Scientist: This site on a Rhodobacterales glutaredoxin mixes exposed aromatic rings with charged and polar groups. How does a binder cover the rings while satisfying their neighbors? We start from a helical minibinder of 75 residues.

Target: MRKIFSQKNLHPNISKQVLEYHKEVINEVEEAIEENQIVIVGMRWNDAVWQAKRNFRKAGKKFKYLEYGSYTNGWRKRLALKMWSGWPTFPMIFIDQKLIGGNSDLRKLLKSDKL

Starting binder: SPEVEKLINELYEDAEEMASLLSPEKGKKLLKELLQMISDVKEEVEEIDDEEDKEQEIHKVGKQMIATHLDYKNN

In silico complex, binder last:
């Protein structure tokens, strides 16, 4: 099983850079998660993101959508989000303050009615 | 609809940005092509009743714009 590298093992010379990398983006997502049962973090023109939003709408579920760029911009903010969450793709879907994964994981939850 | 209008505005924003990332000559040609794609989808969605179907057609154009930008960038 792959371990996640702990922030306590960051050398002092680079710990501030790592921990502050786009912290404003991370703070925005954390606030959304605290205020909303369902949060989708995504980007423009991404099929899985569009489908995730559609899947919640069809299930009658209210959600907060946060968008960080498109193909031509925002890739550093999206990198920071991947580094923070450990999830390598978009969308990142949060339900009840827990990262449940992407759209394929959402479809499984909706099919089982565990939402 | 507010969501359709928002998506159309986002197409315009992204078209301008994609064109700006290329040389002036390529950017001008690209922008002309992208604006035509946006004009076409605006007309198409007028004939569509379902709001989600409108959104899907606009989403397809967003993806097509990305592919077109990449073609210009690589030539």
């Amino acid at each position: 099983m792959r371990k996640i590298f702990s922030q306590k093992n960051l050398h002092p010379n680079i710990s501030k850079q790592v921990l502050e990398y786009h912290k404003e983006v991370i703070n925005e997502v954390e606030e959304a998660i605290e205020e909303n049962q369902i949060v989708i973090v995504g980007m423009r023109w991404n099929d899985a993101v569009w489908q995730a939003k559609r899947n919640f709408r069809k299930a009658g579920k209210k959600f907060k959508y946060l968008e960080y760029g498109s193909y031509t911009n925002g890739w550093r903010k999206r990198l920071a989000l991947k580094m923070w969450s450990g999830w390598p793709t978009f969308p990142m879907i949060f339900i009840d303050q827990k990262l449940i994964g992407g759209n394929s994981d959402l479809r499984k939850l909706l099919k089982s009615d565990k939402l | 609809s507010p969501e359709v209008e928002k998506l159309i505005n986002e197409l315009y924003e992204d078209a301008e940005e994609m064109a700006s990332l290329l040389s002036p000559e390529k950017g001008k040609k690209l922008l002309k092509e992208l604006l035509q794609m946006i004009s076409d989808v605006k007309e198409e969605v007028e004939e569509i009743d379902d709001e989600e179907d409108k959104e899907q057609e606009i989403h397809k154009v967003g993806k097509q714009m990305i592919a077109t930008h990449l073609d210009y960038k690589n030539n």

Colleague: Helix 1 lies against target loop residues Arg44, Trp45, Thr72 and Asn73. Helix 3 shares target Trp45 and reaches target Asp47, Trp50, Arg54 and Tyr71. All structures and binding effects here are computed, with none measured in an experiment.

Scientist: Each variant mutates the incumbent, our best binder so far. What does Glu10Arg/Asp14Tyr do?

Colleague: It is predicted to weaken binding greatly. Both helix 1 acids originally form salt bridges with target Arg44, and Asp14 hydrogen-bonds to target Trp45. The variant has no reliable pose, so lost charge pairing is only an inference.

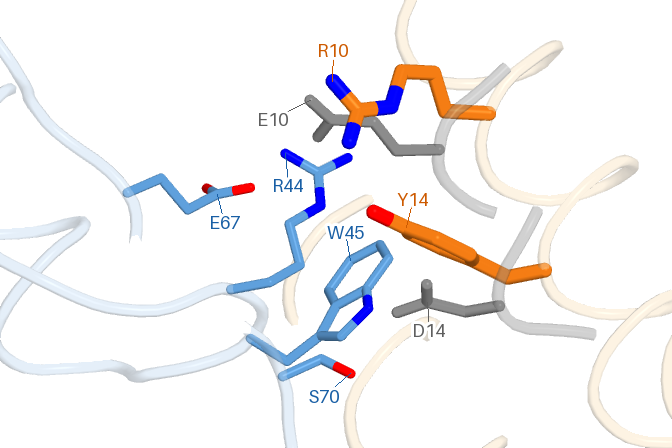
Glu10Arg/Asp14Tyr near target Arg44 and Trp45, with old side chains gray, new ones orange and target residues blue. Each close-up shows one of several predicted models, with close polar atoms joined by dashes; a bond that most other predictions lack is treated as absent in the text.

Scientist: And Glu55Ala/Ile66Tyr/Leu70Gln, on helix 3?

Colleague: That is expected to hurt. Ile66 touches target Trp45 and Tyr71, whereas tyrosine meets target Tyr71 and Thr72. Position 70 leaves target Tyr71, position 55 stays marginal, and binder Glu52 loses its salt bridge to target Arg54. Several losses could contribute.

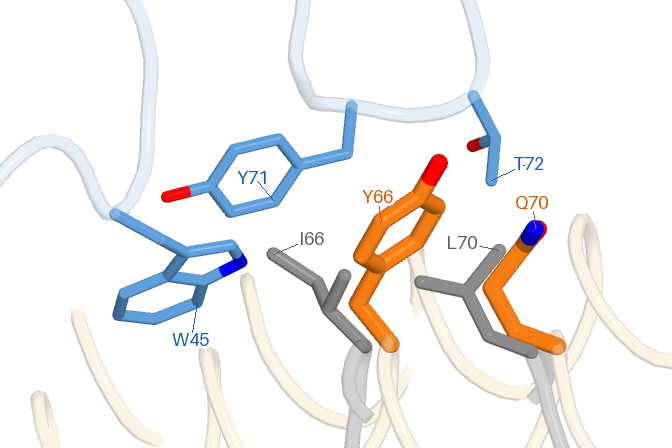
Ile66Tyr/Leu70Gln beside target Trp45, Tyr71 and Thr72.

Scientist: What about Glu17Thr/Gln56Glu?

Colleague: Predicted binding is essentially unchanged, so the incumbent stays. Threonine keeps contact with target Thr72 but drops the hydrogen bond to target Asn73. Either residue at 56 rests against target Trp50.

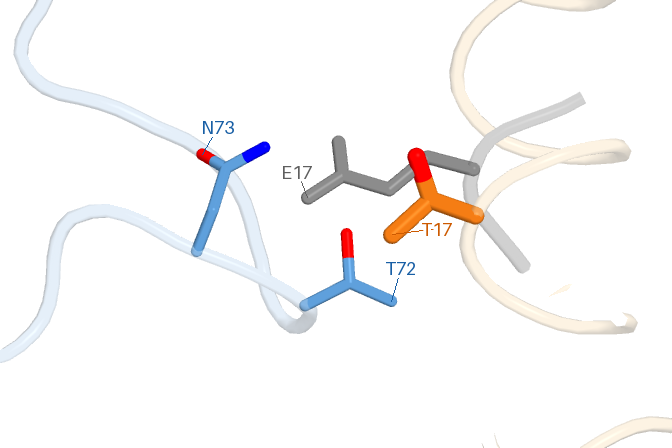
Glu17Thr beside target Thr72 and Asn73.

Scientist: How does Glu3Ile/Leu70Glu fare?

Colleague: It is expected to make little difference and is not kept. Position 3 has no stable target contact either way. Glu70 preserves leucine's contact with target Tyr71 and adds a hydrogen bond, without evident benefit.

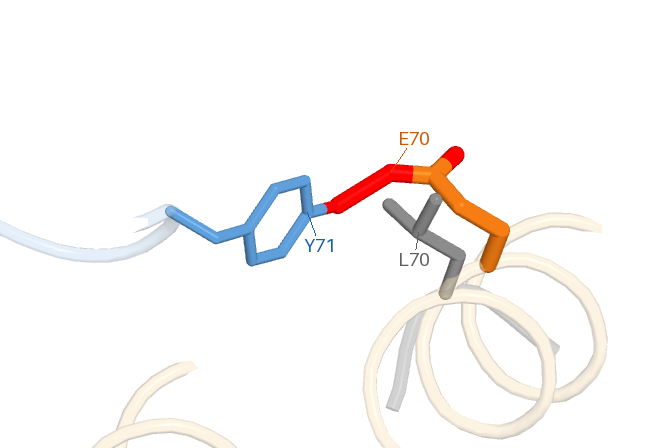
Leu70Glu beside target Tyr71.

Scientist: What happens with Asp14Phe/His59Arg?

Colleague: Modeled binding weakens sharply. Phenylalanine cannot reproduce Asp14's polar bonds to target Arg44 and Trp45. His59 originally lies against target Trp45, Asn46 and Trp50 and hydrogen-bonds to target Asp47. The variant cannot be placed confidently, so its contacts are unknown.

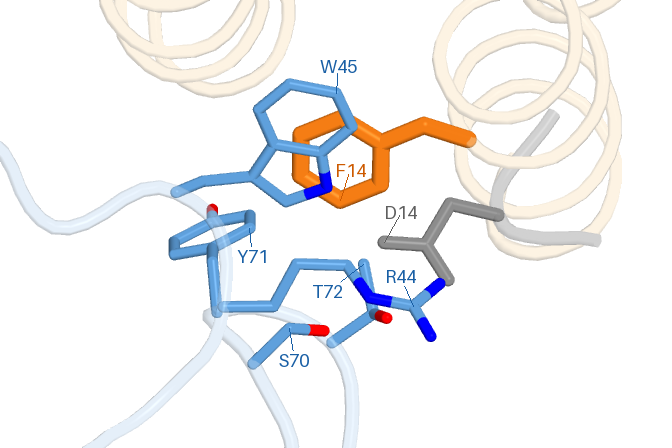
Asp14Phe near target Arg44, Trp45 and Ser70.

Scientist: And Glu10Trp/Ile58Phe?

Colleague: This pair is expected to hurt. Trp10 touches target Arg44, Trp45 and Glu67 but forfeits the salt bridge to that arginine, which packing may not repay. Position 58 still only grazes target Trp45, and binder Lys6 now approaches the like-charged target Lys53.

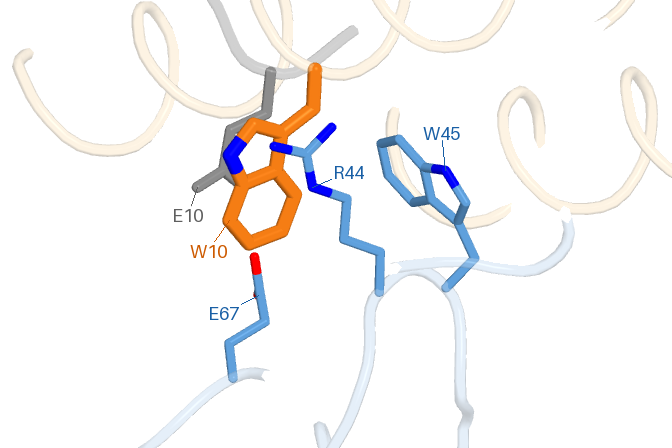
Glu10Trp near target Arg44, Trp45 and Glu67.

Scientist: What about Glu10Asp/Glu17Asp/Lys63Arg?

Colleague: It is predicted to strengthen binding and becomes the incumbent. The shorter acids keep their polar partners, target Arg44 and Asn73 respectively, though position 17 sheds its packing. Arg63 retains the salt bridge to target Asp47 and now lies against target Trp45, plausibly because its flat, charged end suits an aromatic ring. Binder His59 loses its contacts with target Asn46 and Asp47. No single mutation can take the credit.

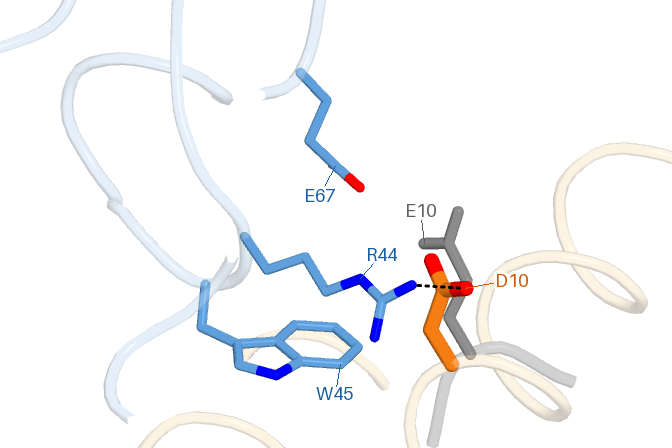
Glu10Asp near target Arg44, Trp45 and Glu67.

Scientist: From there, what does Asp10Glu/His59Phe/Arg63Lys do?

Colleague: The prediction is weaker binding. Glu10 has the same partners as aspartate, and Phe59 adds target Asn46 to histidine's contacts. Lys63 still pairs with target Asp47 but leaves target Trp45. The two reversions may be responsible, so phenylalanine's own effect is unclear.

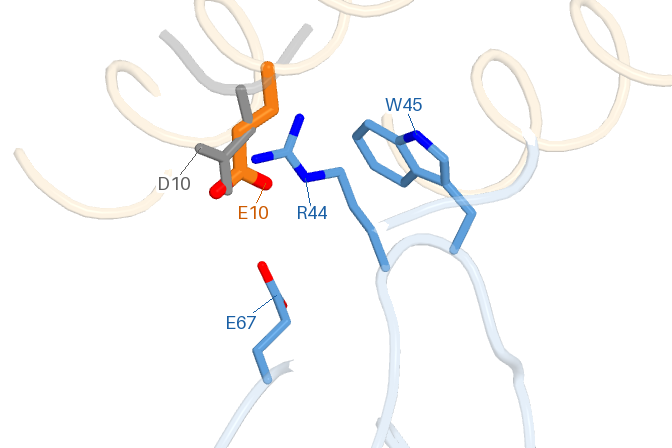
Asp10Glu near target Arg44, Trp45 and Glu67.

Scientist: And Asp17Asn/Gly62Phe/Arg63Val?

Colleague: These are expected to hurt badly. Asn17 trades the hydrogen bond to target Asn73 for contact with target Thr72, and Val63 loses target Asp47 and Trp45. Phe62 reaches target Trp45 and Tyr71, but binder Met18 and Leu21 leave target Thr72, suggesting that bulk in glycine's place shifts the binder.

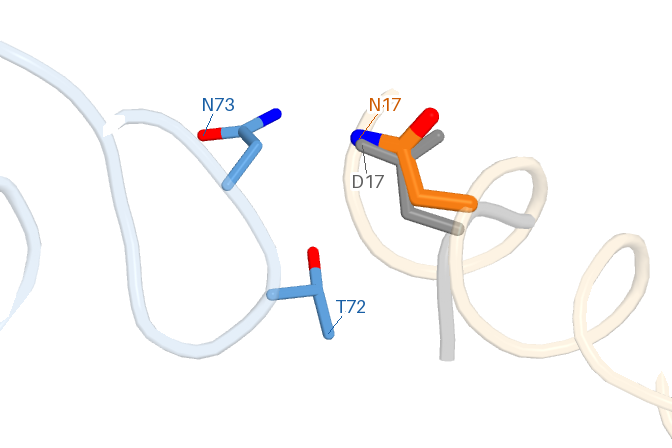
Asp17Asn beside target Thr72 and Asn73.

Scientist: How about Glu13Leu/Asp17Glu, on helix 1?

Colleague: Binding is predicted to weaken. Leu13 gives up a salt bridge to target Arg44. Glu17 hydrogen-bonds to target Thr72 as well as Asn73, but binder Asp14 loses its bond to target Ser70. The gains apparently fail to cover the losses.

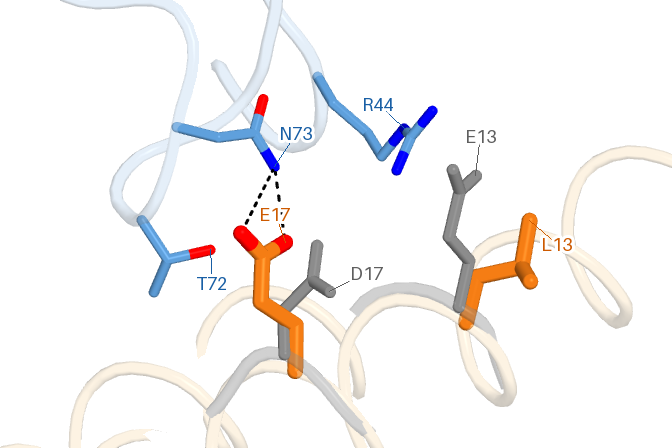
Glu13Leu/Asp17Glu near target Arg44, Thr72 and Asn73.

Scientist: What does Leu11Trp/Leu70Trp do?

Colleague: It greatly weakens predicted binding. Leu11 sits against target Trp45 and Leu70 against target Tyr71. Tryptophans might crowd those rings, but there is no dependable pose to show it.

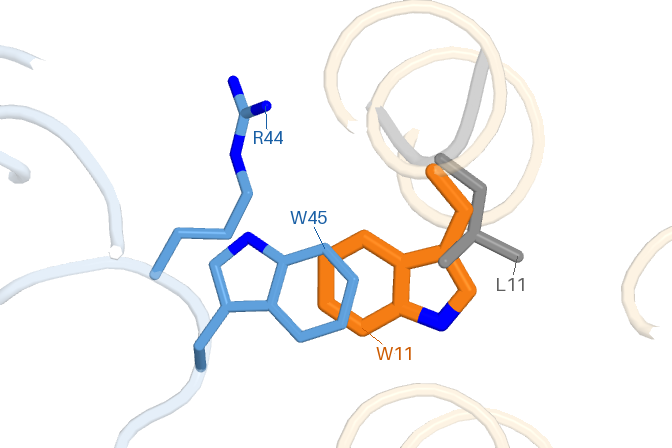
Leu11Trp beside target Arg44 and Trp45.

Scientist: And Asp14Glu/Glu52Phe?

Colleague: That is expected to hurt severely. Glu14 keeps aspartate's partners and even adds hydrogen bonds to target Thr72. Phe52 touches target Arg54 and Arg57 but cannot form glutamate's salt bridges with them, and binder Arg63 slips off target Trp45. Lost charge pairing may matter, though the longer acid could also fit poorly.

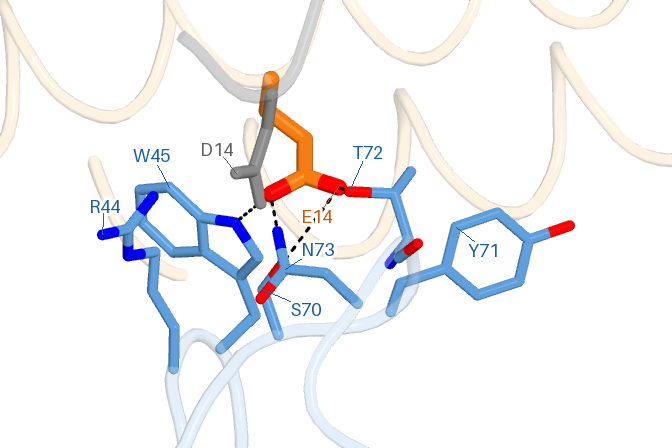
Asp14Glu near target Arg44, Trp45, Ser70 and Thr72.

Scientist: What about Gly62Tyr/Leu70Val?

Colleague: Much weaker binding is predicted. Tyr62 presses on target Trp45, which glycine only brushes, while Val70 loses target Tyr71. Binder Asp14, Met18 and Arg63 lose target Ser70, Thr72 and Trp45, respectively. Again, a ring at 62 may displace its neighbors.

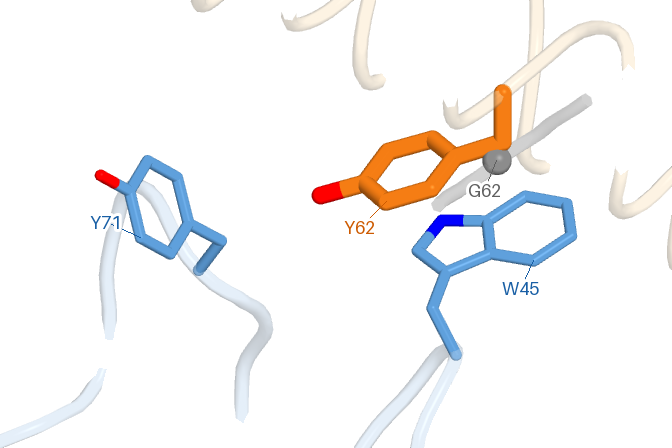
Gly62Tyr beside target Trp45 and Tyr71.

Scientist: How does Leu7Pro/Arg63Lys/Ile66Ala fare?

Colleague: It is expected to hurt. Pro7 and Ala66 give up packing against target Trp45, and binder Leu70 leaves target Tyr71, although Lys63 keeps arginine's partners. Thinner hydrophobic cover is a likely cause, and proline may also disturb helix 1.

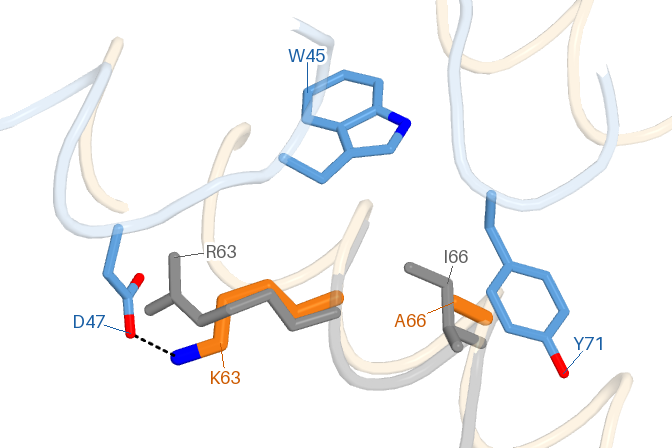
Arg63Lys/Ile66Ala near target Trp45, Asp47 and Tyr71.

Scientist: And Leu7Ser/Glu52Asp/Leu70Ala?

Colleague: Modeled binding weakens. Unlike the leucines, Ser7 and Ala70 scarcely reach target Trp45 and Tyr71. Asp52 still pairs with target Arg54 and Arg57 but no longer packs against the former, and binder Glu55 loses its salt bridge to the latter. These side chains may simply be too short.

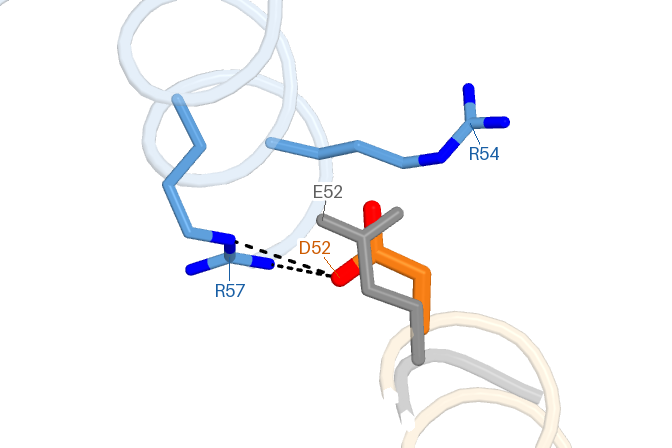
Glu52Asp beside target Arg54 and Arg57.

Scientist: What happens with Lys6Glu/Leu21Phe?

Colleague: The pair is expected to hurt a great deal. Reversing the charge at 6 removes a salt bridge to target Glu67, while position 21 touches target Thr72 either way. The lost bridge may contribute, but the contacts do not fully explain so large an effect.

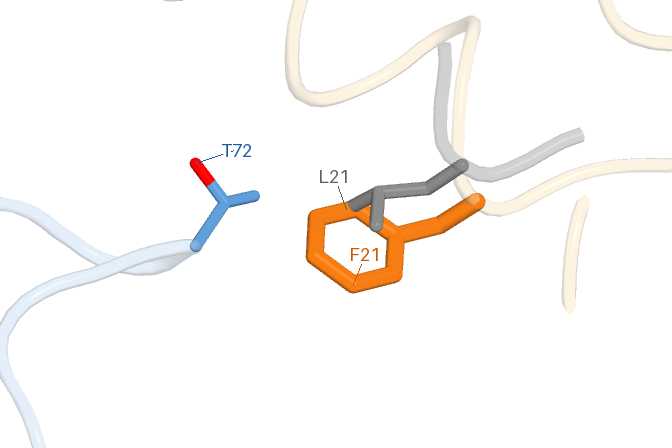
Leu21Phe beside target Thr72.

Scientist: And Glu44Lys/His59Gln?

Colleague: This is expected to help, and both mutations are kept. Binder position 44, on helix 2, has no lasting target contact before or after. Gln59 lies against target Trp45 and Trp50, as histidine does, while binder Glu55 gains packing against target Trp50. The fit there may be closer, but neither mutation is isolated.

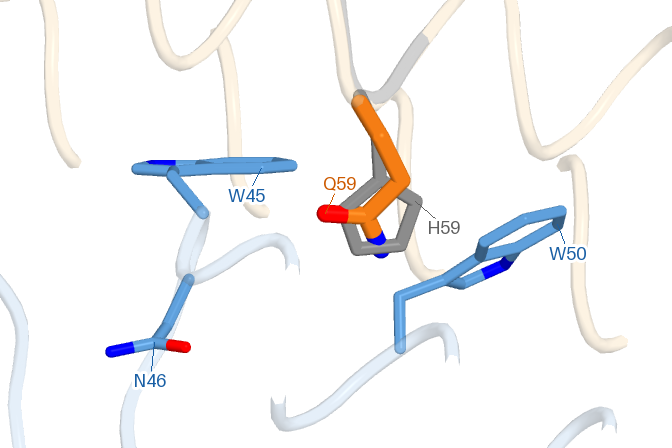
His59Gln near target Trp45, Asn46 and Trp50.

Scientist: Which design is best overall?

Colleague: The one carrying Glu10Asp/Glu17Asp/Glu44Lys/His59Gln/Lys63Arg. It is predicted to bind far more strongly than the start, with a confidently modeled interface.

Final binder: SPEVEKLINDLYEDAEDMASLLSPEKGKKLLKELLQMISDVKEKVEEIDDEEDKEQEIQKVGRQMIATHLDYKNN

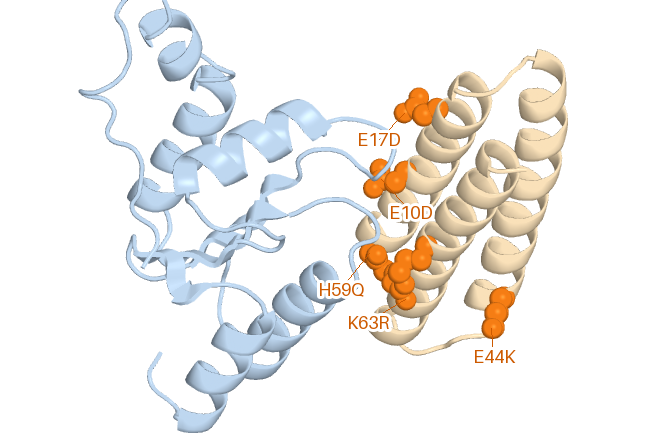
The final complex, with the target pale blue, the binder pale orange and side chains that differ from the start as orange spheres.

Scientist: So what does this target want from a binder?

Colleague: The predictions favor acids facing its arginines: binder Asp10, Glu13 and Asp14 around target Arg44, and binder Glu52 and Glu55 toward target Arg54 and Arg57. Binder Asp14 also hydrogen-bonds to target Trp45 and Ser70, and binder Asp17 to target Asn73.

Over the target's rings, they favor medium-sized aliphatic side chains, with binder Leu7, Leu11 and Ile66 covering target Trp45. Position 70 should reach target Tyr71, as leucine and glutamate both do. Binder Gln59 spans target Trp45 and Trp50, while binder Arg63 combines ring contact with a salt bridge to target Asp47.

They disfavor removing the acids that face the arginines, shrinking the aliphatic cover, or placing aromatic rings at binder positions 11, 14 or 62. Because every variant combines mutations, each preference remains an inference.